Q: One loop aspartate stands out at this site, meeting two tyrosines and an arginine from the starting nanobody. It belongs to the target, a cytochrome c oxidase assembly factor Coa1 family protein from Empedobacter stercoris.

Target: MNRLTSNSDVMKHAMNIINHNPEIRQKLGTDIETDGMYIGNISISNNKGEANITVPIKGTKGTGSAIIVGKKEFDKWIYEKIAVQIDETGEVIQIEKVKE

Starting nanobody: QVQLQESGGGLVQAGGSLRLSCAASGHTPSMYAMGWFRQAPGKEREFVGAITFLGVSKSYADSVKDRFTISRDNAKNTVYLEMNNLKPEDTAVYYCAAYVRISRDYLDGRPSTYWGQGTQVTVSS

In silico complex, binder last:
Amino acid sequence: MNRLTSNSDVMKHAMNIINHNPEIRQKLGTDIETDGMYIGNISISNNKGEANITVPIKGTKGTGSAIIVGKKEFDKWIYEKIAVQIDETGEVIQIEKVKE
Amino acid sequence: QVQLQESGGGLVQAGGSLRLSCAASGHTPSMYAMGWFRQAPGKEREFVGAITFLGVSKSYADSVKDRFTISRDNAKNTVYLEMNNLKPEDTAVYYCAAYVRISRDYLDGRPSTYWGQGTQVTVSS
Repeated sequence: MNRLTSNSDVMKHAMNIINHNPEIRQKLGTDIETDGMYIGNISISNNKGEANITVPIKGTKGTGSAIIVGKKEFDKWIYEKIAVQIDETGEVIQIEKVKE
Repeated sequence: QVQLQESGGGLVQAGGSLRLSCAASGHTPSMYAMGWFRQAPGKEREFVGAITFLGVSKSYADSVKDRFTISRDNAKNTVYLEMNNLKPEDTAVYYCAAYVRISRDYLDGRPSTYWGQGTQVTVSS
């Protein structure tokens, strides 16, 4: 397992969370995937990492952008912020902003 | 139909500073990113820096990383490029760019880059 695999894991995991959000699915549909280059930074070293990126996304009903902020601790990504902005309306839908 | 208007270019001595501005207008409710590129005579256009539409992420070319700062004013749909410790190598036409999807055909189009007309920056020795 290397740094390239870890970068892919952060994006794949975030997109899975996005695809399971009912409000986002209502706006963008299904099969939501990245649709362009991300802007920002992903850094991974050993069992630590940081991500702060924005990336265009597209589903079956619409398009938008995802904002993904997180940290990797103990081989696990913990998201501080996942949000989606809907292109058509400008609406921002926040995910993973739960406090325990 | 995004329109980008640059301003702030000019002539400055080496070691000096300039601040470029780019105002976005037209039908632009959600831009993914805005940024700056530059092109010196006889060279290809090169990336300088970008900021995401929500203003939470910034990226810079290595050659300018410690000297240039990109920022954004959401209230004015404007991005800025503050250029410090300018060098003759920074002489170029600076273009504002916006990374957006054409609003009419969201599902049919890919995100694409829209360009301003450019503003000349000249750094003398």

How are swaps judged?

A: Each round alters the working design, the best nanobody so far, and is compared with it. All structures and outcomes here are computed predictions, plausible but unmeasured. Numbering runs sequentially along each chain, without an antibody scheme.

Q: Rank S57A+V100L against the start: which binds more strongly?

A: The variant is predicted stronger and becomes the working design. In CDR2, Ser57 only grazes target Asn52 and Thr54, whereas Ala57 settles against Asn52, suggesting that a small nonpolar group fits there. Position 100 in CDR3 makes no lasting contact either way, though neither swap is tested alone.

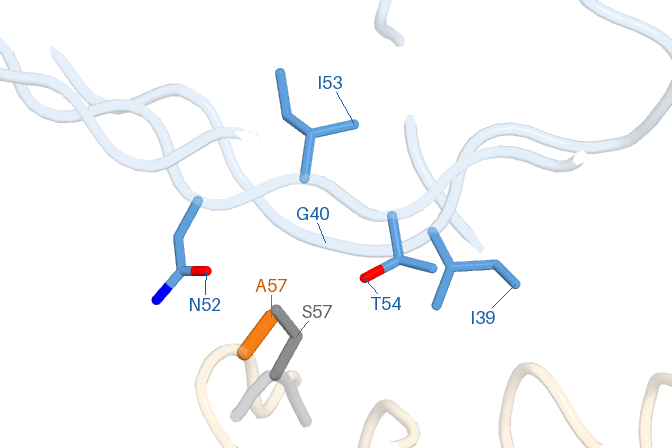
S57A beside target Asn52 and Thr54, with the old side chain gray, the new orange and target residues blue. In every panel, a dashed line is a polar contact in that particular model; a bond that most other predictions lack is treated as absent in the text.

Q: Would you keep S30H+S59F or drop it?

A: Drop it; predicted binding suffers. In CDR1, His30 loses serine's contact with target Asp87. In CDR2, Phe59 replaces a scarcely engaged serine and lies across target Gly40 and Asn52 through Thr54. The nanobody docks differently, perhaps to accommodate the ring.

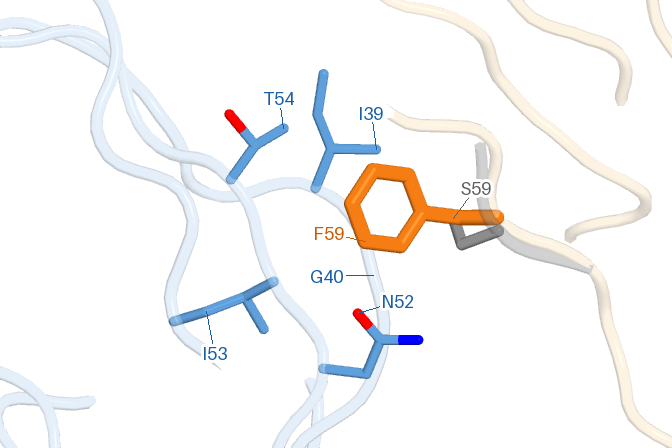
S59F near target Gly40, Asn52, Ile53 and Thr54.

Q: Is Y99A+R101S better, worse or the same?

A: Far worse in the model. In CDR3, Tyr99 hydrogen-bonds to the target's Met37 backbone and covers Ile39 and Pro56, while Arg101 forms salt bridges with target Asp35 and Asp87. Short, neutral replacements presumably cannot do these jobs, and no reliable docking emerges.

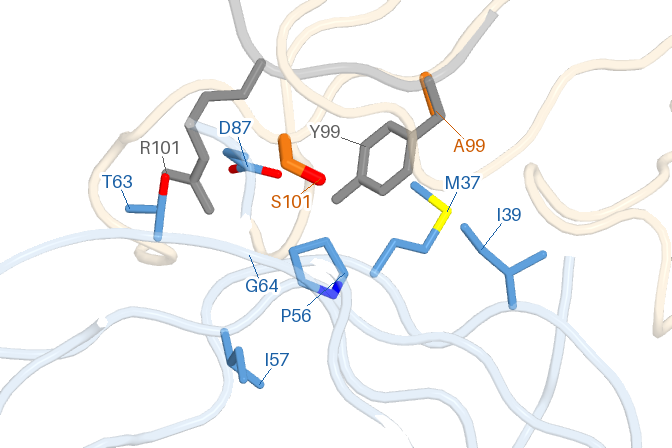
Y99A+R101S overlaid on the earlier pose, near target Met37, Pro56 and Asp87.

Q: Which binds more strongly, L54V+V56T or the working design?

A: The variant, by prediction, so both CDR2 swaps carry forward. Val54 keeps leucine's contact with target Ile67, adds Gln85 and makes a backbone hydrogen bond to target Thr54; the shorter side chain may let the loop sit closer. Thr56 exchanges valine's packing against target Asn52 and Val69 for a hydrogen bond to Asn52, a natural partner for a hydroxyl.

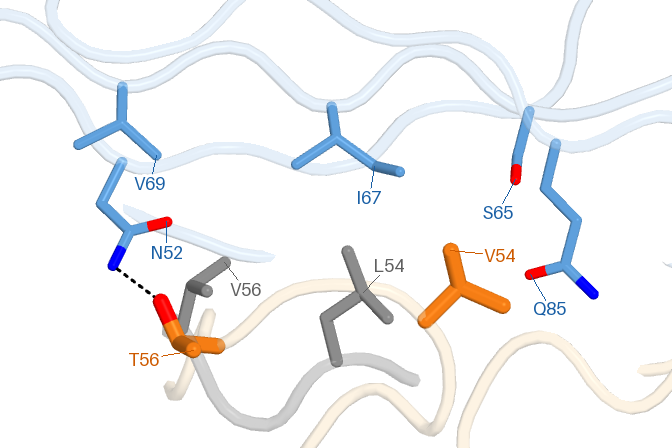
L54V+V56T near target Asn52, Ile67, Val69 and Gln85.

Q: Keep or drop S30R+F53W?

A: Either way; expected binding hardly shifts, so the working design stays. Arg30 rests against target Asp87, which serine only brushes, and neither aromatic at CDR2 position 53 engages steadily. Losses elsewhere, including Val54's backbone hydrogen bond, may offset the gain.

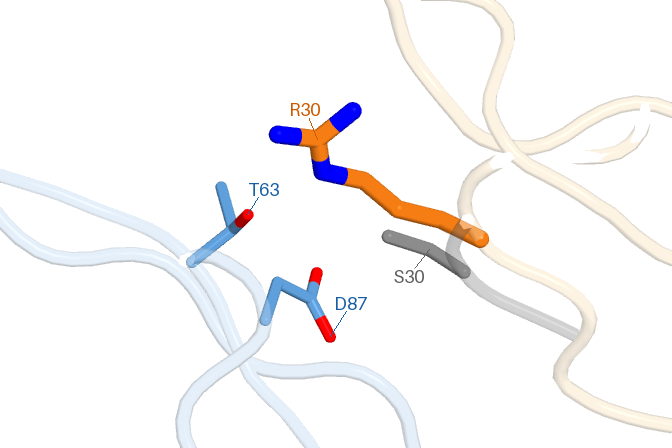
S30R near target Thr63 and Asp87.

Q: Is S30R+V54D better, worse or the same?

A: Predicted far worse. Asp54 hydrogen-bonds to target Gln85 but gives up valine's backbone bond and its contact with target Ile67, a greasy neighbor that probably suits a charge poorly. The nanobody shifts, Tyr32 leaves target Asp87, and Arg30 finds no stable partner.

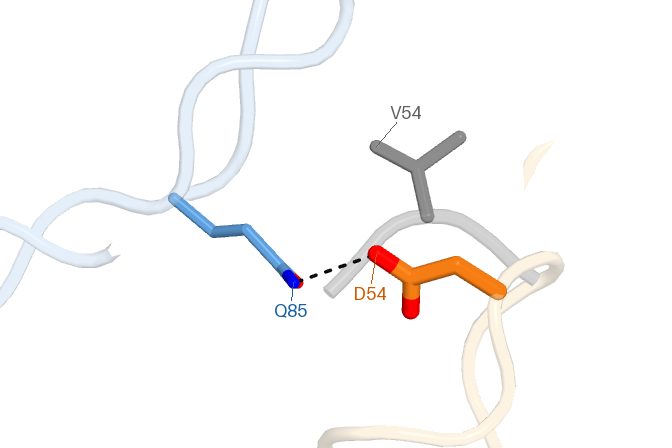
V54D beside target Gln85.

Q: How does S59R+Y106Q rank against the working design?

A: They look equivalent in the model, so neither swap is adopted. Arg59 gains a hydrogen bond to the target's Gly40 backbone. In CDR3, Tyr106 lies against target Gly62, Thr63, Asp87 and Glu88, while glutamine merely skims Thr63. Gain and loss may cancel.

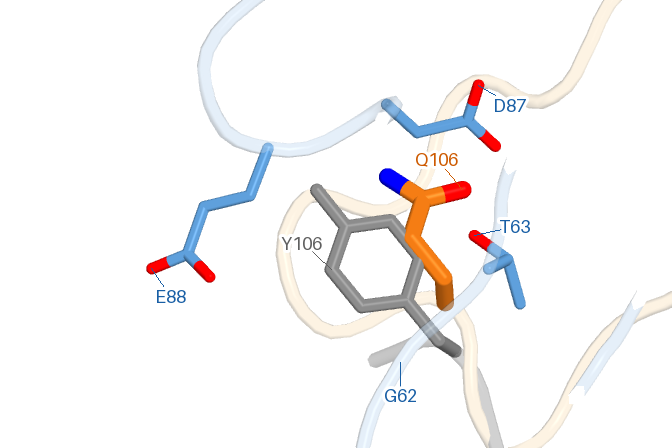
Y106Q near target Gly62, Thr63, Asp87 and Glu88.

Q: Would you keep V54T+G55S?

A: Drop it; computed binding suffers greatly. Threonine has valine's shape but is more polar, which may explain why it scarcely meets target Ile67 and Gln85. Ser55 turns glycine's faint contact with target Thr54 into a hydrogen bond, but the binder's Thr56 loses its bond to target Asn52, and its Arg110 loses a salt bridge to target Asp35.

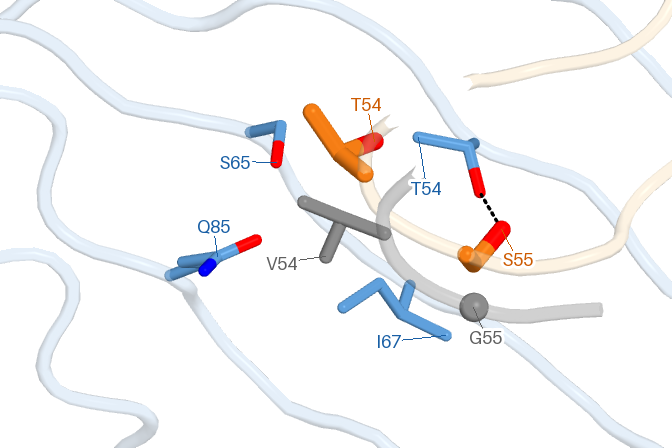
V54T+G55S near target Thr54, Ile67 and Gln85.

Q: Is S30F+Y32K better, worse or the same?

A: About the same by prediction, so nothing carries forward. In CDR1, Tyr32 touches target Pro56 and Ser65 and hydrogen-bonds to Asp87; Lys32 instead leans on target Gln85, and Phe30 is unengaged. The shifted nanobody loses Val54's backbone bond, but new CDR2 hydrogen bonds to target Asn52 and Gly40 may compensate.

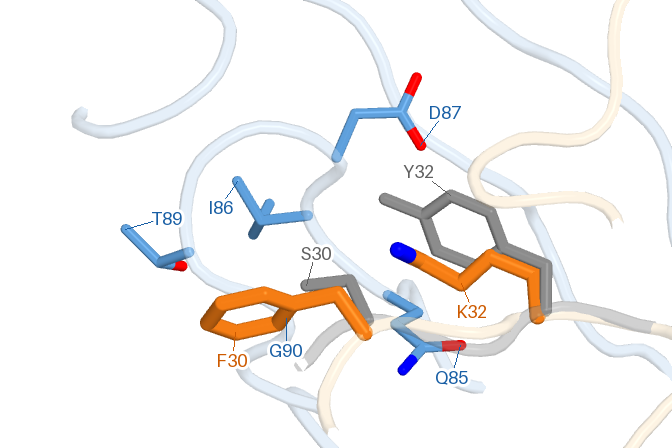
S30F+Y32K near target Gln85 and Asp87.

Q: Which binds more strongly, S30M+V54S or the working design?

A: The working design, by a large predicted margin. The variant cannot be placed reliably, so Met30's contacts are unknown. Small, polar serine probably cannot replace valine against target Ile67, consistent with the aspartate and threonine variants.

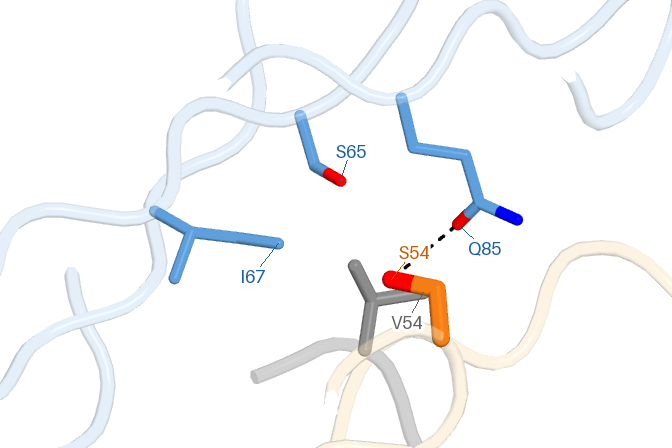
V54S near target Ser65, Ile67 and Gln85.

Q: Keep or drop Y32F+T113D?

A: Drop it; modelled binding suffers. Lacking the hydroxyl, Phe32 leaves target Asp87 for Ile39, Thr54, Val55 and Pro56. The pose shifts, and the binder's Ala33 and Tyr106 lose contacts. Position 113 in CDR3 is unengaged before and after. The missing hydrogen bond seems an incomplete explanation, since Lys32 lacks it too.

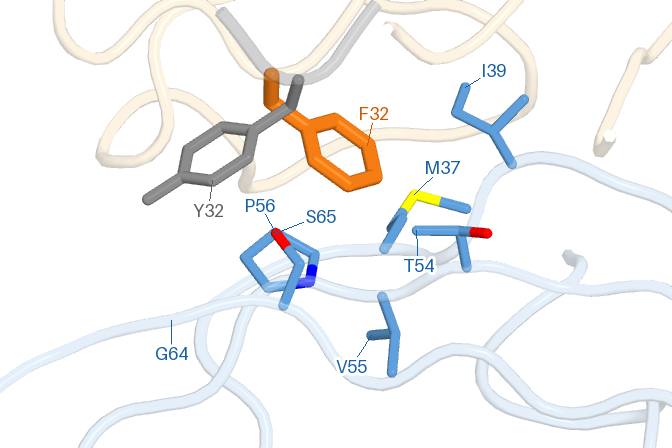
Y32F near target Ile39, Thr54, Val55 and Pro56.

Q: Is Y32H+Y99P better, worse or the same?

A: Predicted about the same, so the working design stands. His32 moves to target Gln85, as lysine does, and Pro99 abandons tyrosine's contacts with target Met37 and Pro56. Again the pose shifts, with possibly compensating CDR2 bonds to target Asn52 and Gly40. Neither tyrosine appears indispensable.

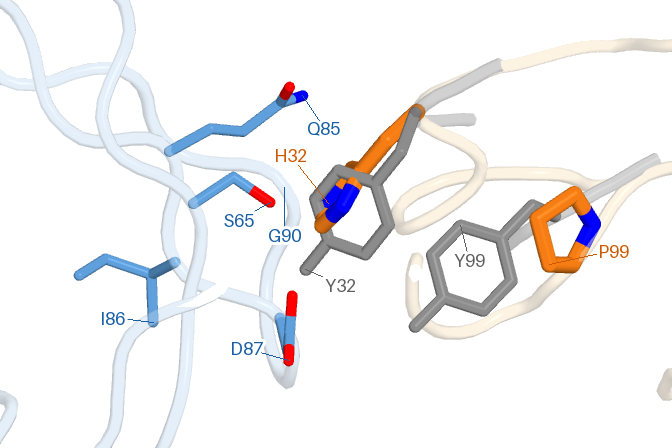
Y32H+Y99P with target Ser65, Gln85 and Asp87.

Q: How does A50E+R101K rank?

A: The working design is predicted to bind far more strongly. Glu50 in CDR2 keeps alanine's contact with target Ile39 and adds a salt bridge to target Arg3. Lys101 pairs with target Asp87 but not Asp35, and the shifted Tyr32 loses its Asp87 bond. Arginine's broad, forked tip may span the aspartates in a way that lysine's amine cannot.

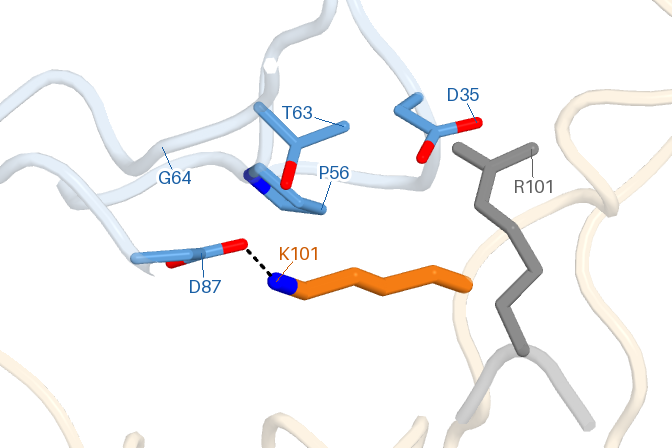
R101K near target Asp35, Pro56 and Asp87.

Q: Would you keep A57S+R101Y?

A: Drop it; predicted binding falls sharply, with no dependable docking. Tyrosine lacks the charge for Arg101's salt bridges, a likely cause. Serine also adds polarity where Ala57 nestles against target Asn52 and Ile53, and may share the blame.

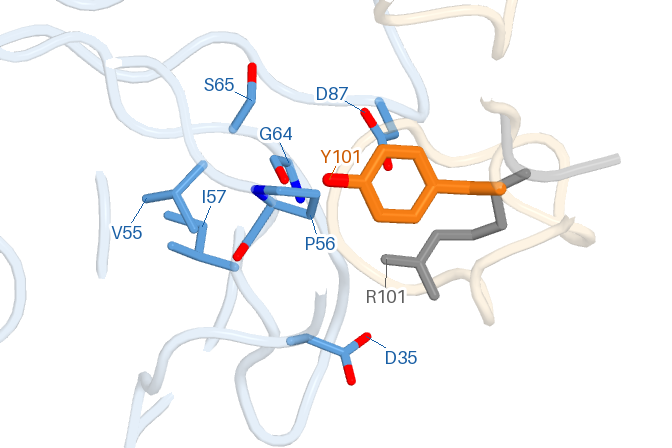
R101Y overlaid on the earlier pose, near target Asp35, Pro56 and Asp87.

Q: Is T56S+S59T better, worse or the same?

A: Worse, by prediction. Ser56 retains a hydroxyl yet loses the hydrogen bond to target Asn52, so threonine's methyl may help orient it. Thr59, like serine, makes only glancing contact around target Gly40. The salt bridge from binder Arg110 to target Asp35 also disappears.

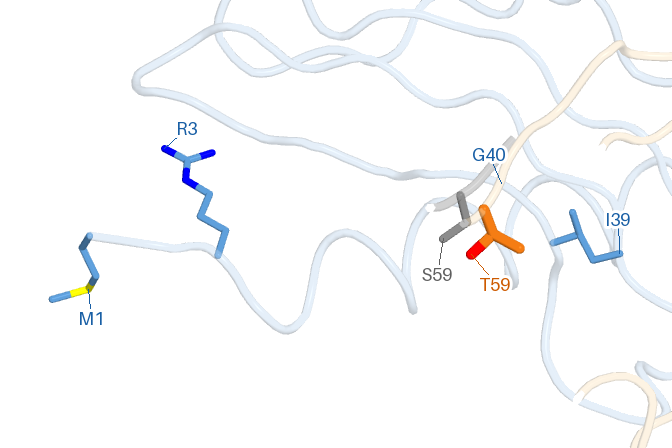
S59T near target Ile39 and Gly40.

Q: Which binds more strongly, S30R+T52V or the working design?

A: The variant appears stronger in the model, and both swaps are kept. Where serine hardly reaches target Asp87, Arg30 lies against it and hydrogen-bonds to its backbone. Val52 in CDR2 keeps threonine's contacts with target Ile39 and Thr54, and a methyl in place of the hydroxyl plausibly suits the isoleucine. S30R brings no improvement in its other pairings, so Val52 or the combination may be responsible.

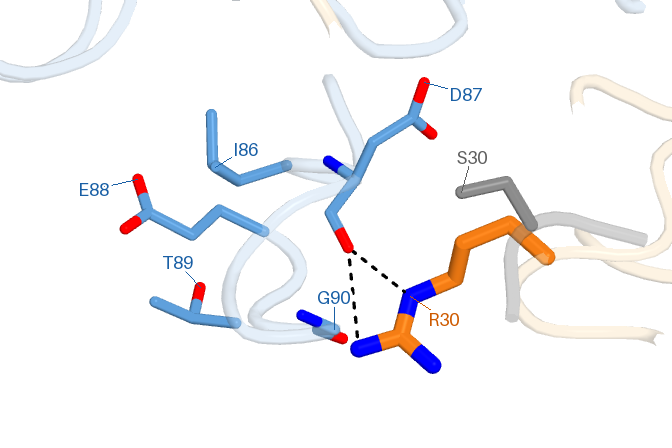
S30R near target Ile86, Asp87 and Glu88.

Q: Which design is best overall?

A: The one carrying S30R+T52V+L54V+V56T+S57A+V100L. It is predicted to bind far better than the start, with a confidently modelled interface.

Final nanobody: QVQLQESGGGLVQAGGSLRLSCAASGHTPRMYAMGWFRQAPGKEREFVGAIVFVGTAKSYADSVKDRFTISRDNAKNTVYLEMNNLKPEDTAVYYCAAYLRISRDYLDGRPSTYWGQGTQVTVSS

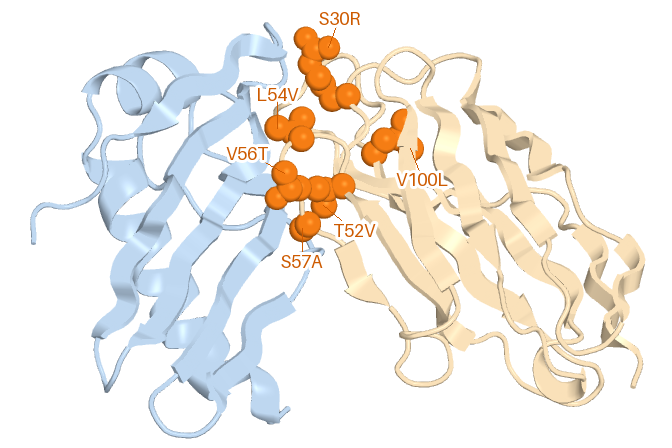
The final complex, with the target pale blue, the binder pale orange and side chains that differ from the start as orange spheres.

Q: What does this target want from a binder?

A: The predictions most clearly favor arginine at binder position 101, bridging target Asp35 and Asp87, and a compact hydrophobic residue at 54, against target Ile67. Every variant with serine, lysine or tyrosine at 101, or aspartate, threonine or serine at 54, fares far worse, although each carries a second swap.

They also favor small CDR2 side chains along the target's strands: Val52 against target Ile39 and Thr54, Thr56 bonding to target Asn52, and Ala57 beside it. Arg30 suits the target's Asp87 loop in the company of Val52. The binder's tyrosines at 32, 99 and 106 seem replaceable when other contacts compensate. The pairs containing Phe32, Phe59 or Ser56 are disfavored, and an added hydrogen bond or salt bridge is no assurance of stronger predicted binding when existing contacts give way.